# Nanobody swaps against an Actinomycetes cyclase

The target is a cyclase from an Actinomycetes bacterium.

Target sequence: MITLFIRHGVNDFDSFKKGYDDLKPIRDKLGVLKDAMYTEVGNENNITVTHTFATQELVDNFLTSSELQAAVNDLGVIADSFTAVITEQV

Starting nanobody, numbered sequentially along the chain: EVQLLESGGGLVQPGGSLRLSCAASGRTLGVFYMGWFRQAPGKGREFVATILLFLGSTYYGDSVKGRFTISRDNSKNTAYLQMNSLRAEDTAVYYCAALVYSARDRYEPSGYDYWGQGTQVTVSS

The two are predicted to dock like this:
């Protein structure tokens, strides 16, 4: 089980949350088994999302998906703040 | 392990253009940035440009902003550097670099994990 942790700022939490939720069918198609969203305590515009996959290959497919990339560009993500880590549970 | 192969360097007159390519191969999982640094004789590696592969966001050094454009084709694991309006000061070995841990400094050579062998760009009349 591989979990992708993504952290970034957003311009507006409510708009991001709605757009993110609307993209669930794309995430499901790309093999995301579980997802969760967190805000920084005291800063709702600093978002952490987790996506769990069965394999590393599925993570690569997710990160290179043209369909997802096009959709994410409309979510108001502050790209300069983007960080990501690919993890496995210990 | 990621292997990076640069191509497209050469000799060009001032005001001319070149396009560099950098193809990534091997285990490319977790590559978040691909970019270029350049090194003129007797100098350190200077940041040129980088692209965040997932979002497509681009970042440029001050000396090349407006003249160079970085892009990517994720289906080919390849990044491109279009260099226009070339000047003698752009003469250097250009190194492709890949960053796998996005929490590191995208502007510093020490932030990048994998490096190509370099391609020479010479701007001379």

All structures and outcomes here are computed predictions, and none has been tested by experiment.

## Candidate 1: V31I

V31I leaves predicted binding about the same. Neither valine nor the slightly larger isoleucine makes lasting contact with the target from this CDR1 position, so the extra carbon probably has nothing to bury against. The starting design remains the parent.

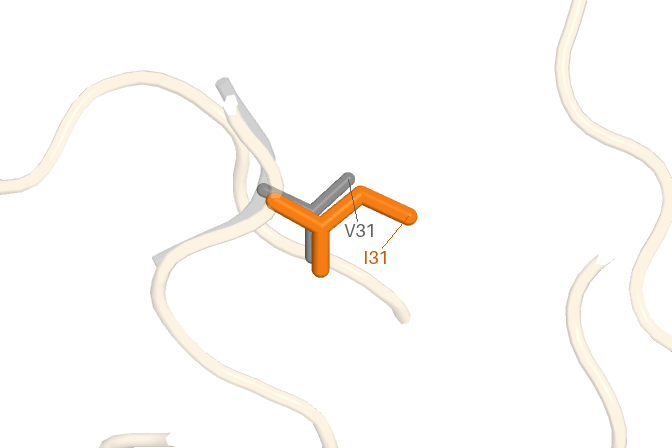
Close-up of V31I, with the old side chain gray and the new one orange; target residues, blue in these views, are too distant to appear. Only one of the repeated predictions is pictured each time, with dashes for its possible hydrogen bonds; the discussion ignores those that don't recur across predictions.

## Candidate 2: G30S + F32L

With G30S + F32L in CDR1, predicted binding is essentially unchanged. Gly30 only grazes target Ile86, whereas serine hydrogen-bonds to target Gln56 and Asp60. Phe32 lies against target Leu63, Ala84 and Ile86, but leucine keeps only Ala84, and binder Leu29 also loses contacts. Polar gains may offset hydrophobic losses. Neither swap is kept.

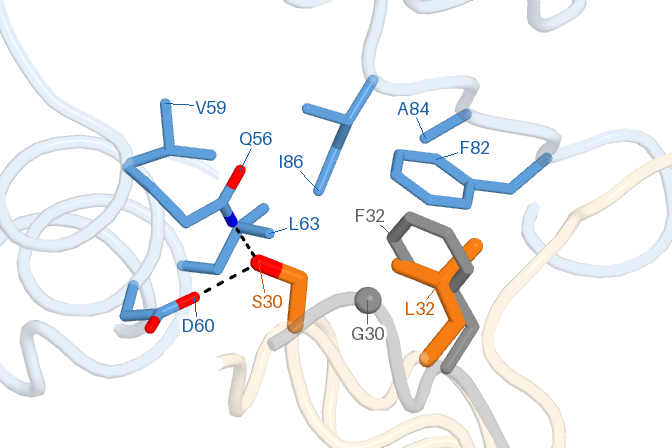
G30S + F32L, with target residues including Gln56, Asp60, Leu63, Ala84 and Ile86.

## Candidate 3: S102N + P109E

S102N + P109E, both in CDR3, make no appreciable difference to predicted binding. Asn102 retains serine's hydrogen bond to the backbone of target Ala84 and adds contact with target Thr83 and Ala84, without evident benefit. Binder position 109 stays off the interface as either residue. The parent stands.

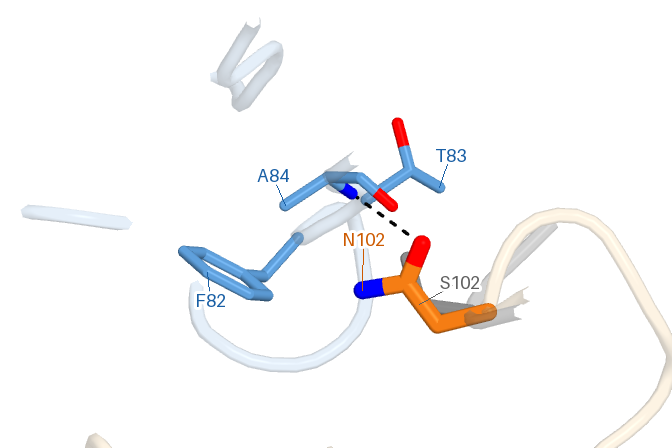
S102N beside target Phe82, Thr83 and Ala84.

## Candidate 4: S102G

Predicted binding is weaker with S102G. The hydrogen bond to target Ala84 disappears, and glycine only brushes the target from Phe82 to Ala84. Having no side chain probably leaves this spot underfilled and makes CDR3 more flexible. The swap is dropped.

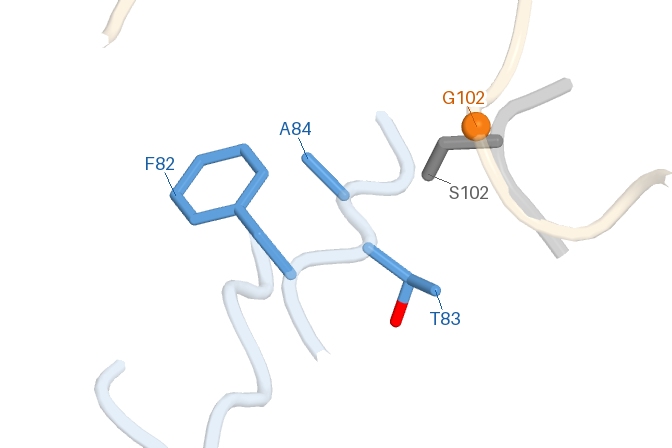
S102G beside target Phe82, Thr83 and Ala84.

## Candidate 5: T28H + S102A

T28H + S102A gives stronger predicted binding. In CDR1, His28 lightly touches target Gln56 and Asp60, where threonine had no stable contact, and the binder's Gly30 backbone gains a hydrogen bond to Asp60. In CDR3, Ala102 trades serine's hydrogen bond for a close fit against target Thr83 and Ala84. A methyl group may supply packing that glycine cannot, though neither swap can be credited alone. This candidate becomes the parent.

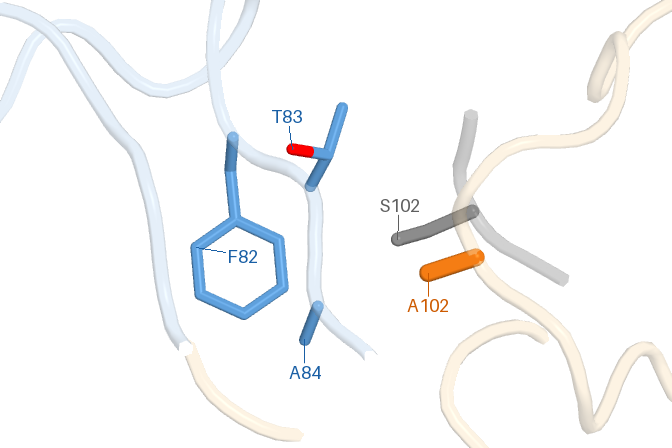
S102A beside target Phe82, Thr83 and Ala84.

## Candidate 6: L52R + Y59N

L52R + Y59N in CDR2 makes predicted binding much weaker. In the parent, Leu52 rests against target Phe82 and Tyr59 hydrogen-bonds to target Asp80. The candidate cannot be placed reliably on the target, so its contacts are unknown. A long, charged arginine may suit the hydrophobic site poorly, and asparagine may fall short of Asp80. Both are discarded.

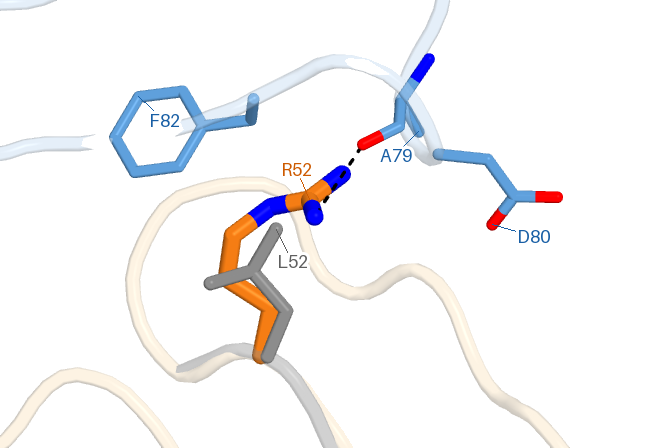
L52R with target Ala79, Asp80 and Phe82.

## Candidate 7: L52Y

On its own, L52Y also leaves predicted binding far weaker. No trustworthy binding arrangement emerges. Tyrosine could in principle stack with target Phe82, but like arginine it is larger and more polar than leucine, which suggests a snug, nonpolar site. The parent keeps Leu52.

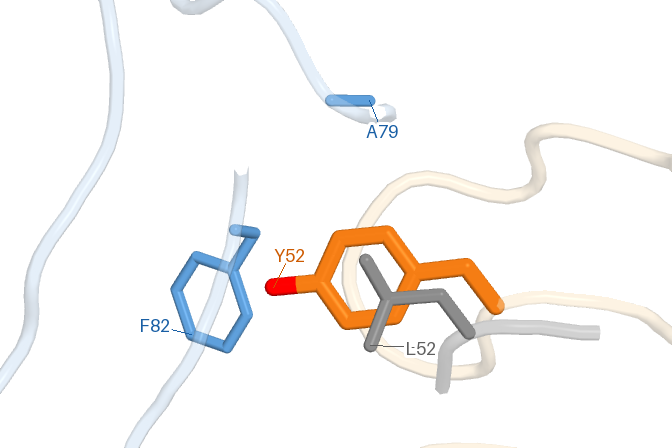
L52Y with target Ala79 and Phe82.

## Candidate 8: L52Y + L53T

Predicted binding is again much weaker with L52Y + L53T. The parent's Leu53, also in CDR2, hydrogen-bonds through its backbone to target Gln69, but this candidate's placement is too uncertain to say what survives. Threonine does not rescue Tyr52, and its own effect is unknown. Neither swap is kept.

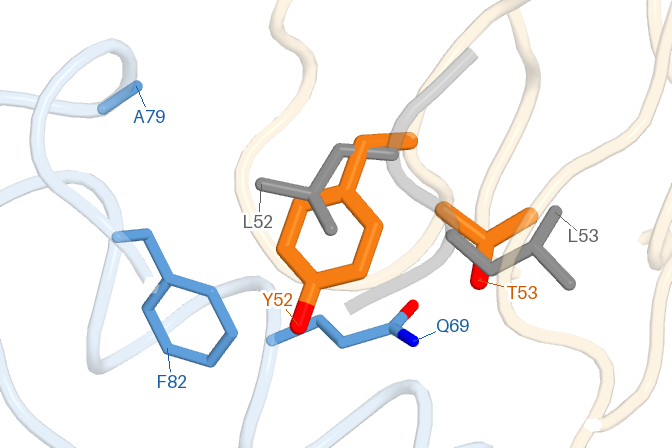
L52Y + L53T with target Gln69, Ala79 and Phe82.

## Candidate 9: G111S

G111S in CDR3 yields stronger predicted binding. Neither residue steadily touches the target, but contacts shift elsewhere. Binder Tyr101 gains a backbone-to-backbone hydrogen bond with target Ile86, and binder Phe54 meets target Gln69, while binder Leu53 loses its bond to Gln69. Serine is less flexible than glycine and may steady CDR3 along the target's strand, although the contacts do not establish this. This is the new parent.

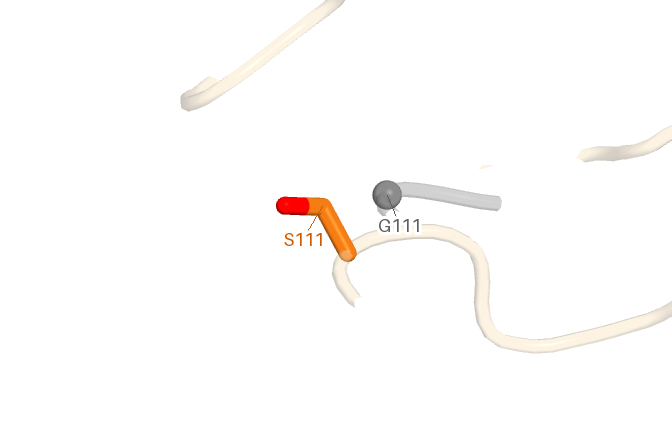
G111S, with no target residue near enough to draw.

## Candidate 10: G30F

G30F results in far weaker predicted binding. Phenylalanine reaches target Leu63 from CDR1, but the backbone hydrogen bond from Gly30 to target Asp60 is gone, as is binder Tyr101's bond to target Ile86. Since serine was tolerated here alongside F32L, the ring's bulk is the likely problem. Gly30 stays.

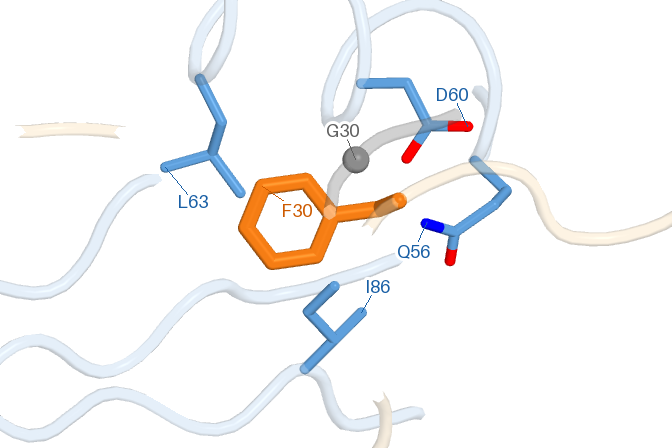
G30F among target Gln56, Asp60, Leu63 and Ile86.

## Candidate 11: R27N + R106Y

For R27N + R106Y, predicted binding is weaker. Position 27 in CDR1 has no persistent target contact in either parent or candidate. In CDR3, Arg106 hydrogen-bonds to the backbone of target Asp80, and tyrosine offers no replacement. Arginine's long, hydrogen-donating side chain suits a backbone carbonyl, so its loss is a plausible cause, though the swaps come together. Both are dropped.

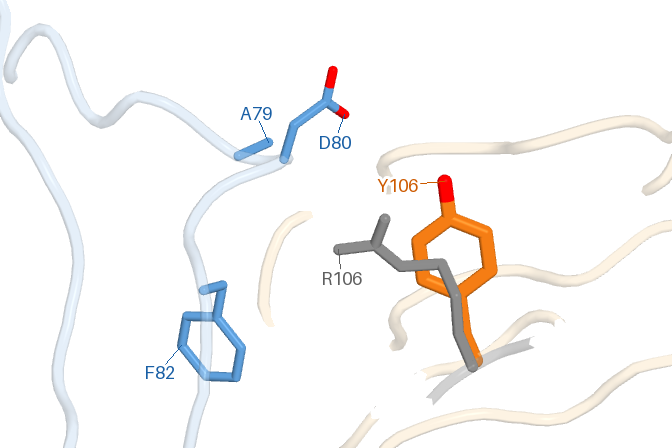
R106Y with target Ala79, Asp80 and Phe82.

## Candidate 12: Y101F

Removing a hydroxyl from CDR3 with Y101F makes predicted binding weaker. Phe101 loses the backbone pairing with target Ile86 and only skims target Ala84. Binder Ala102 and Ala103 also lose contact with target Val85 and Phe82, respectively. The lost bond does not involve the hydroxyl, so tyrosine may help indirectly by positioning the loop. Tyr101 is retained.

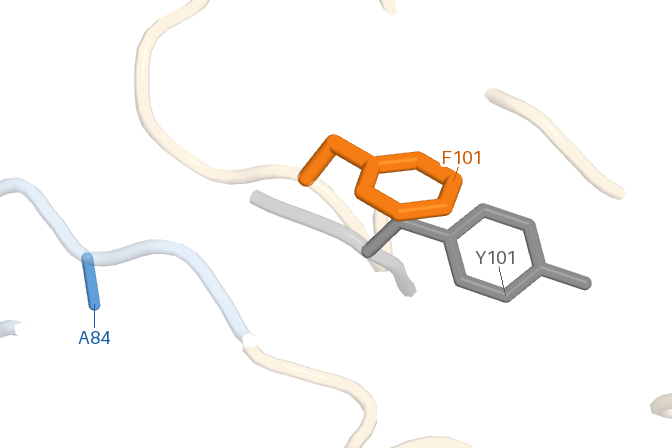
Y101F near target Ala84.

## Candidate 13: R104L

Predicted binding is stronger with R104L. Arg104 in CDR3 has no regular partner on the target, whereas leucine settles against the strand residues Thr83 and Val85. Their branched side chains offer a nonpolar surface that probably suits leucine better than a charged group. Binder Tyr59 also gains packing against target Asp80, although binder Phe54 leaves target Phe82. This candidate takes over as parent.

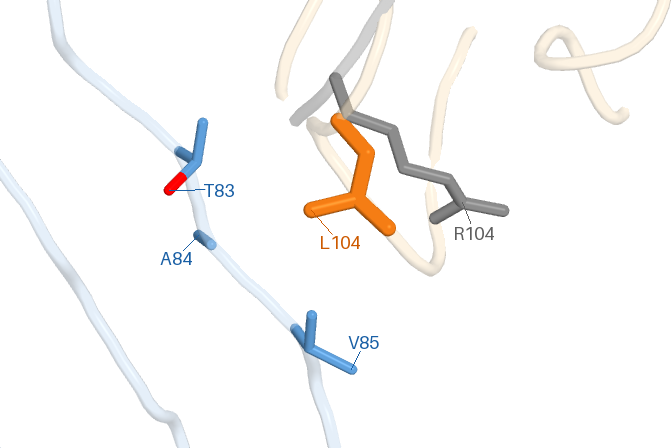
R104L with target Thr83, Ala84 and Val85.

## Candidate 14: Y101Q

Y101Q leads to weaker predicted binding. Glutamine contacts target Val85, but the backbone bond to target Ile86 is lost, along with the one between binder Ala103 and target Ala84. Neither a ring alone nor a polar side chain alone has replaced tyrosine, so both features may help align CDR3. The parent is unchanged.

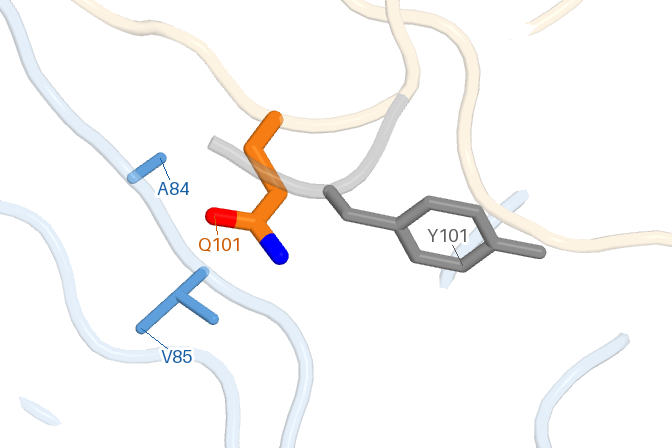
Y101Q near target Ala84 and Val85, with the old binder overlaid on the new pose.

## Candidate 15: A102W

With A102W in CDR3, predicted binding is much weaker. Tryptophan keeps alanine's contact with target Val85 and adds Thr83, yet the flanking binder residues Tyr101 and Ala103 lose their backbone bonds to target Ile86 and Ala84. The large ring probably pries the backbones apart at a position that has tolerated serine, asparagine and alanine. Ala102 stays.

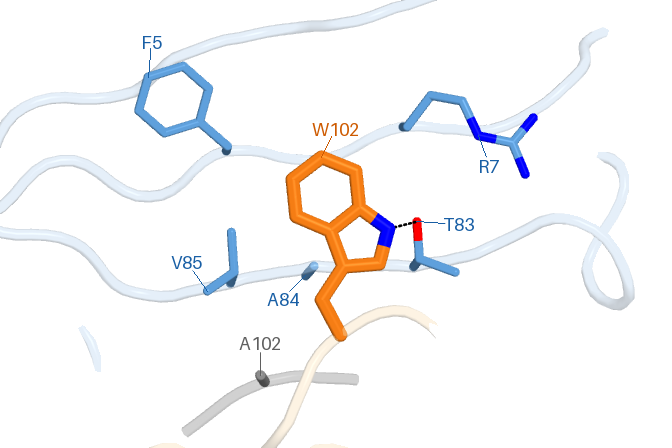
A102W with target Phe5, Arg7, Thr83, Ala84 and Val85.

## Candidate 16: S57G

S57G in CDR2 gives far weaker predicted binding. Serine's faint contact with target Ala79 vanishes, which hardly explains so large an effect. Further away, binder Tyr101 loses its bond to target Ile86 and binder Leu104 leaves target Thr83. Glycine may loosen CDR2 and shift the whole nanobody. The swap is rejected.

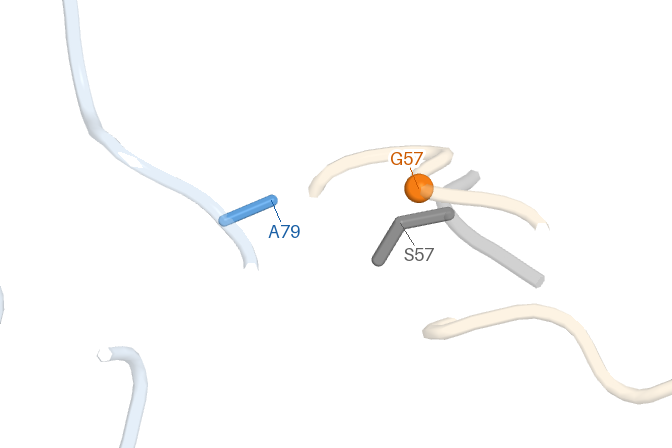
S57G near target Ala79.

## Candidate 17: R27N

Alone, R27N leaves predicted binding about level. In this parent, Arg27 in CDR1 forms a salt bridge with target Glu57, and asparagine gives it up at no apparent cost. The result points toward R106Y as the liability in candidate 11, although that parent was different. Arg27 is kept.

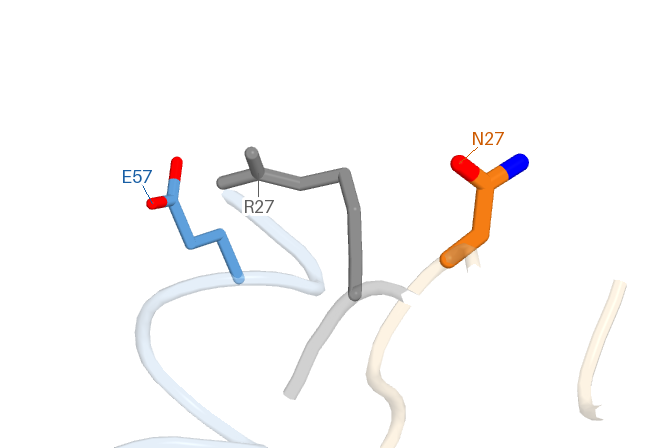
R27N near target Glu57.

## The resulting design

The best design is candidate 13, carrying T28H + S102A + R104L + G111S. Its predicted binding is much stronger than the starting nanobody's, and its interface is modelled with confidence.

Final sequence: EVQLLESGGGLVQPGGSLRLSCAASGRHLGVFYMGWFRQAPGKGREFVATILLFLGSTYYGDSVKGRFTISRDNSKNTAYLQMNSLRAEDTAVYYCAALVYAALDRYEPSSYDYWGQGTQVTVSS

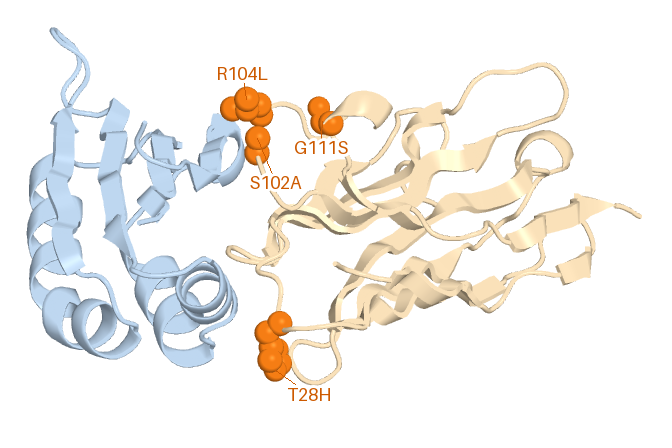
The whole final complex, with the target pale blue, the binder pale orange and side chains that differ from the start as orange spheres.

## What this target wants

The predictions favor a CDR3 that lies closely along the target strand from Thr83 to Ile86, with binder Tyr101 and Ala103 pairing their backbones with target Ile86 and Ala84. They favor tyrosine at binder position 101, a small side chain such as alanine at 102, and hydrophobic leucine at 104 to cover target Thr83 and Val85. Serine is preferred to glycine at binder positions 57 and 111, possibly for loop stability.

Nonpolar side chains carry much of the remaining modelled interface. Binder Leu52 and Leu55 meet target Phe82, and binder Phe54 lies against the helical residues Leu63, Leu68, Gln69 and Val72. Binder Phe32 spans target Leu4, Leu63, Phe82, Ala84 and Ile86. Hydrogen bonds link binder Tyr59 and Arg106 to target Asp80, and the binder's Gly30 backbone to target Asp60, while the salt bridge from binder Arg27 appears dispensable.

On the binder, the predictions argue against bulky rings at 30 and 102, glycine at 57 and 102, and larger, more polar replacements for Leu52. With less certainty, they also discourage giving up Arg106. Extra side-chain contact appears to help only when the backbone pairing survives.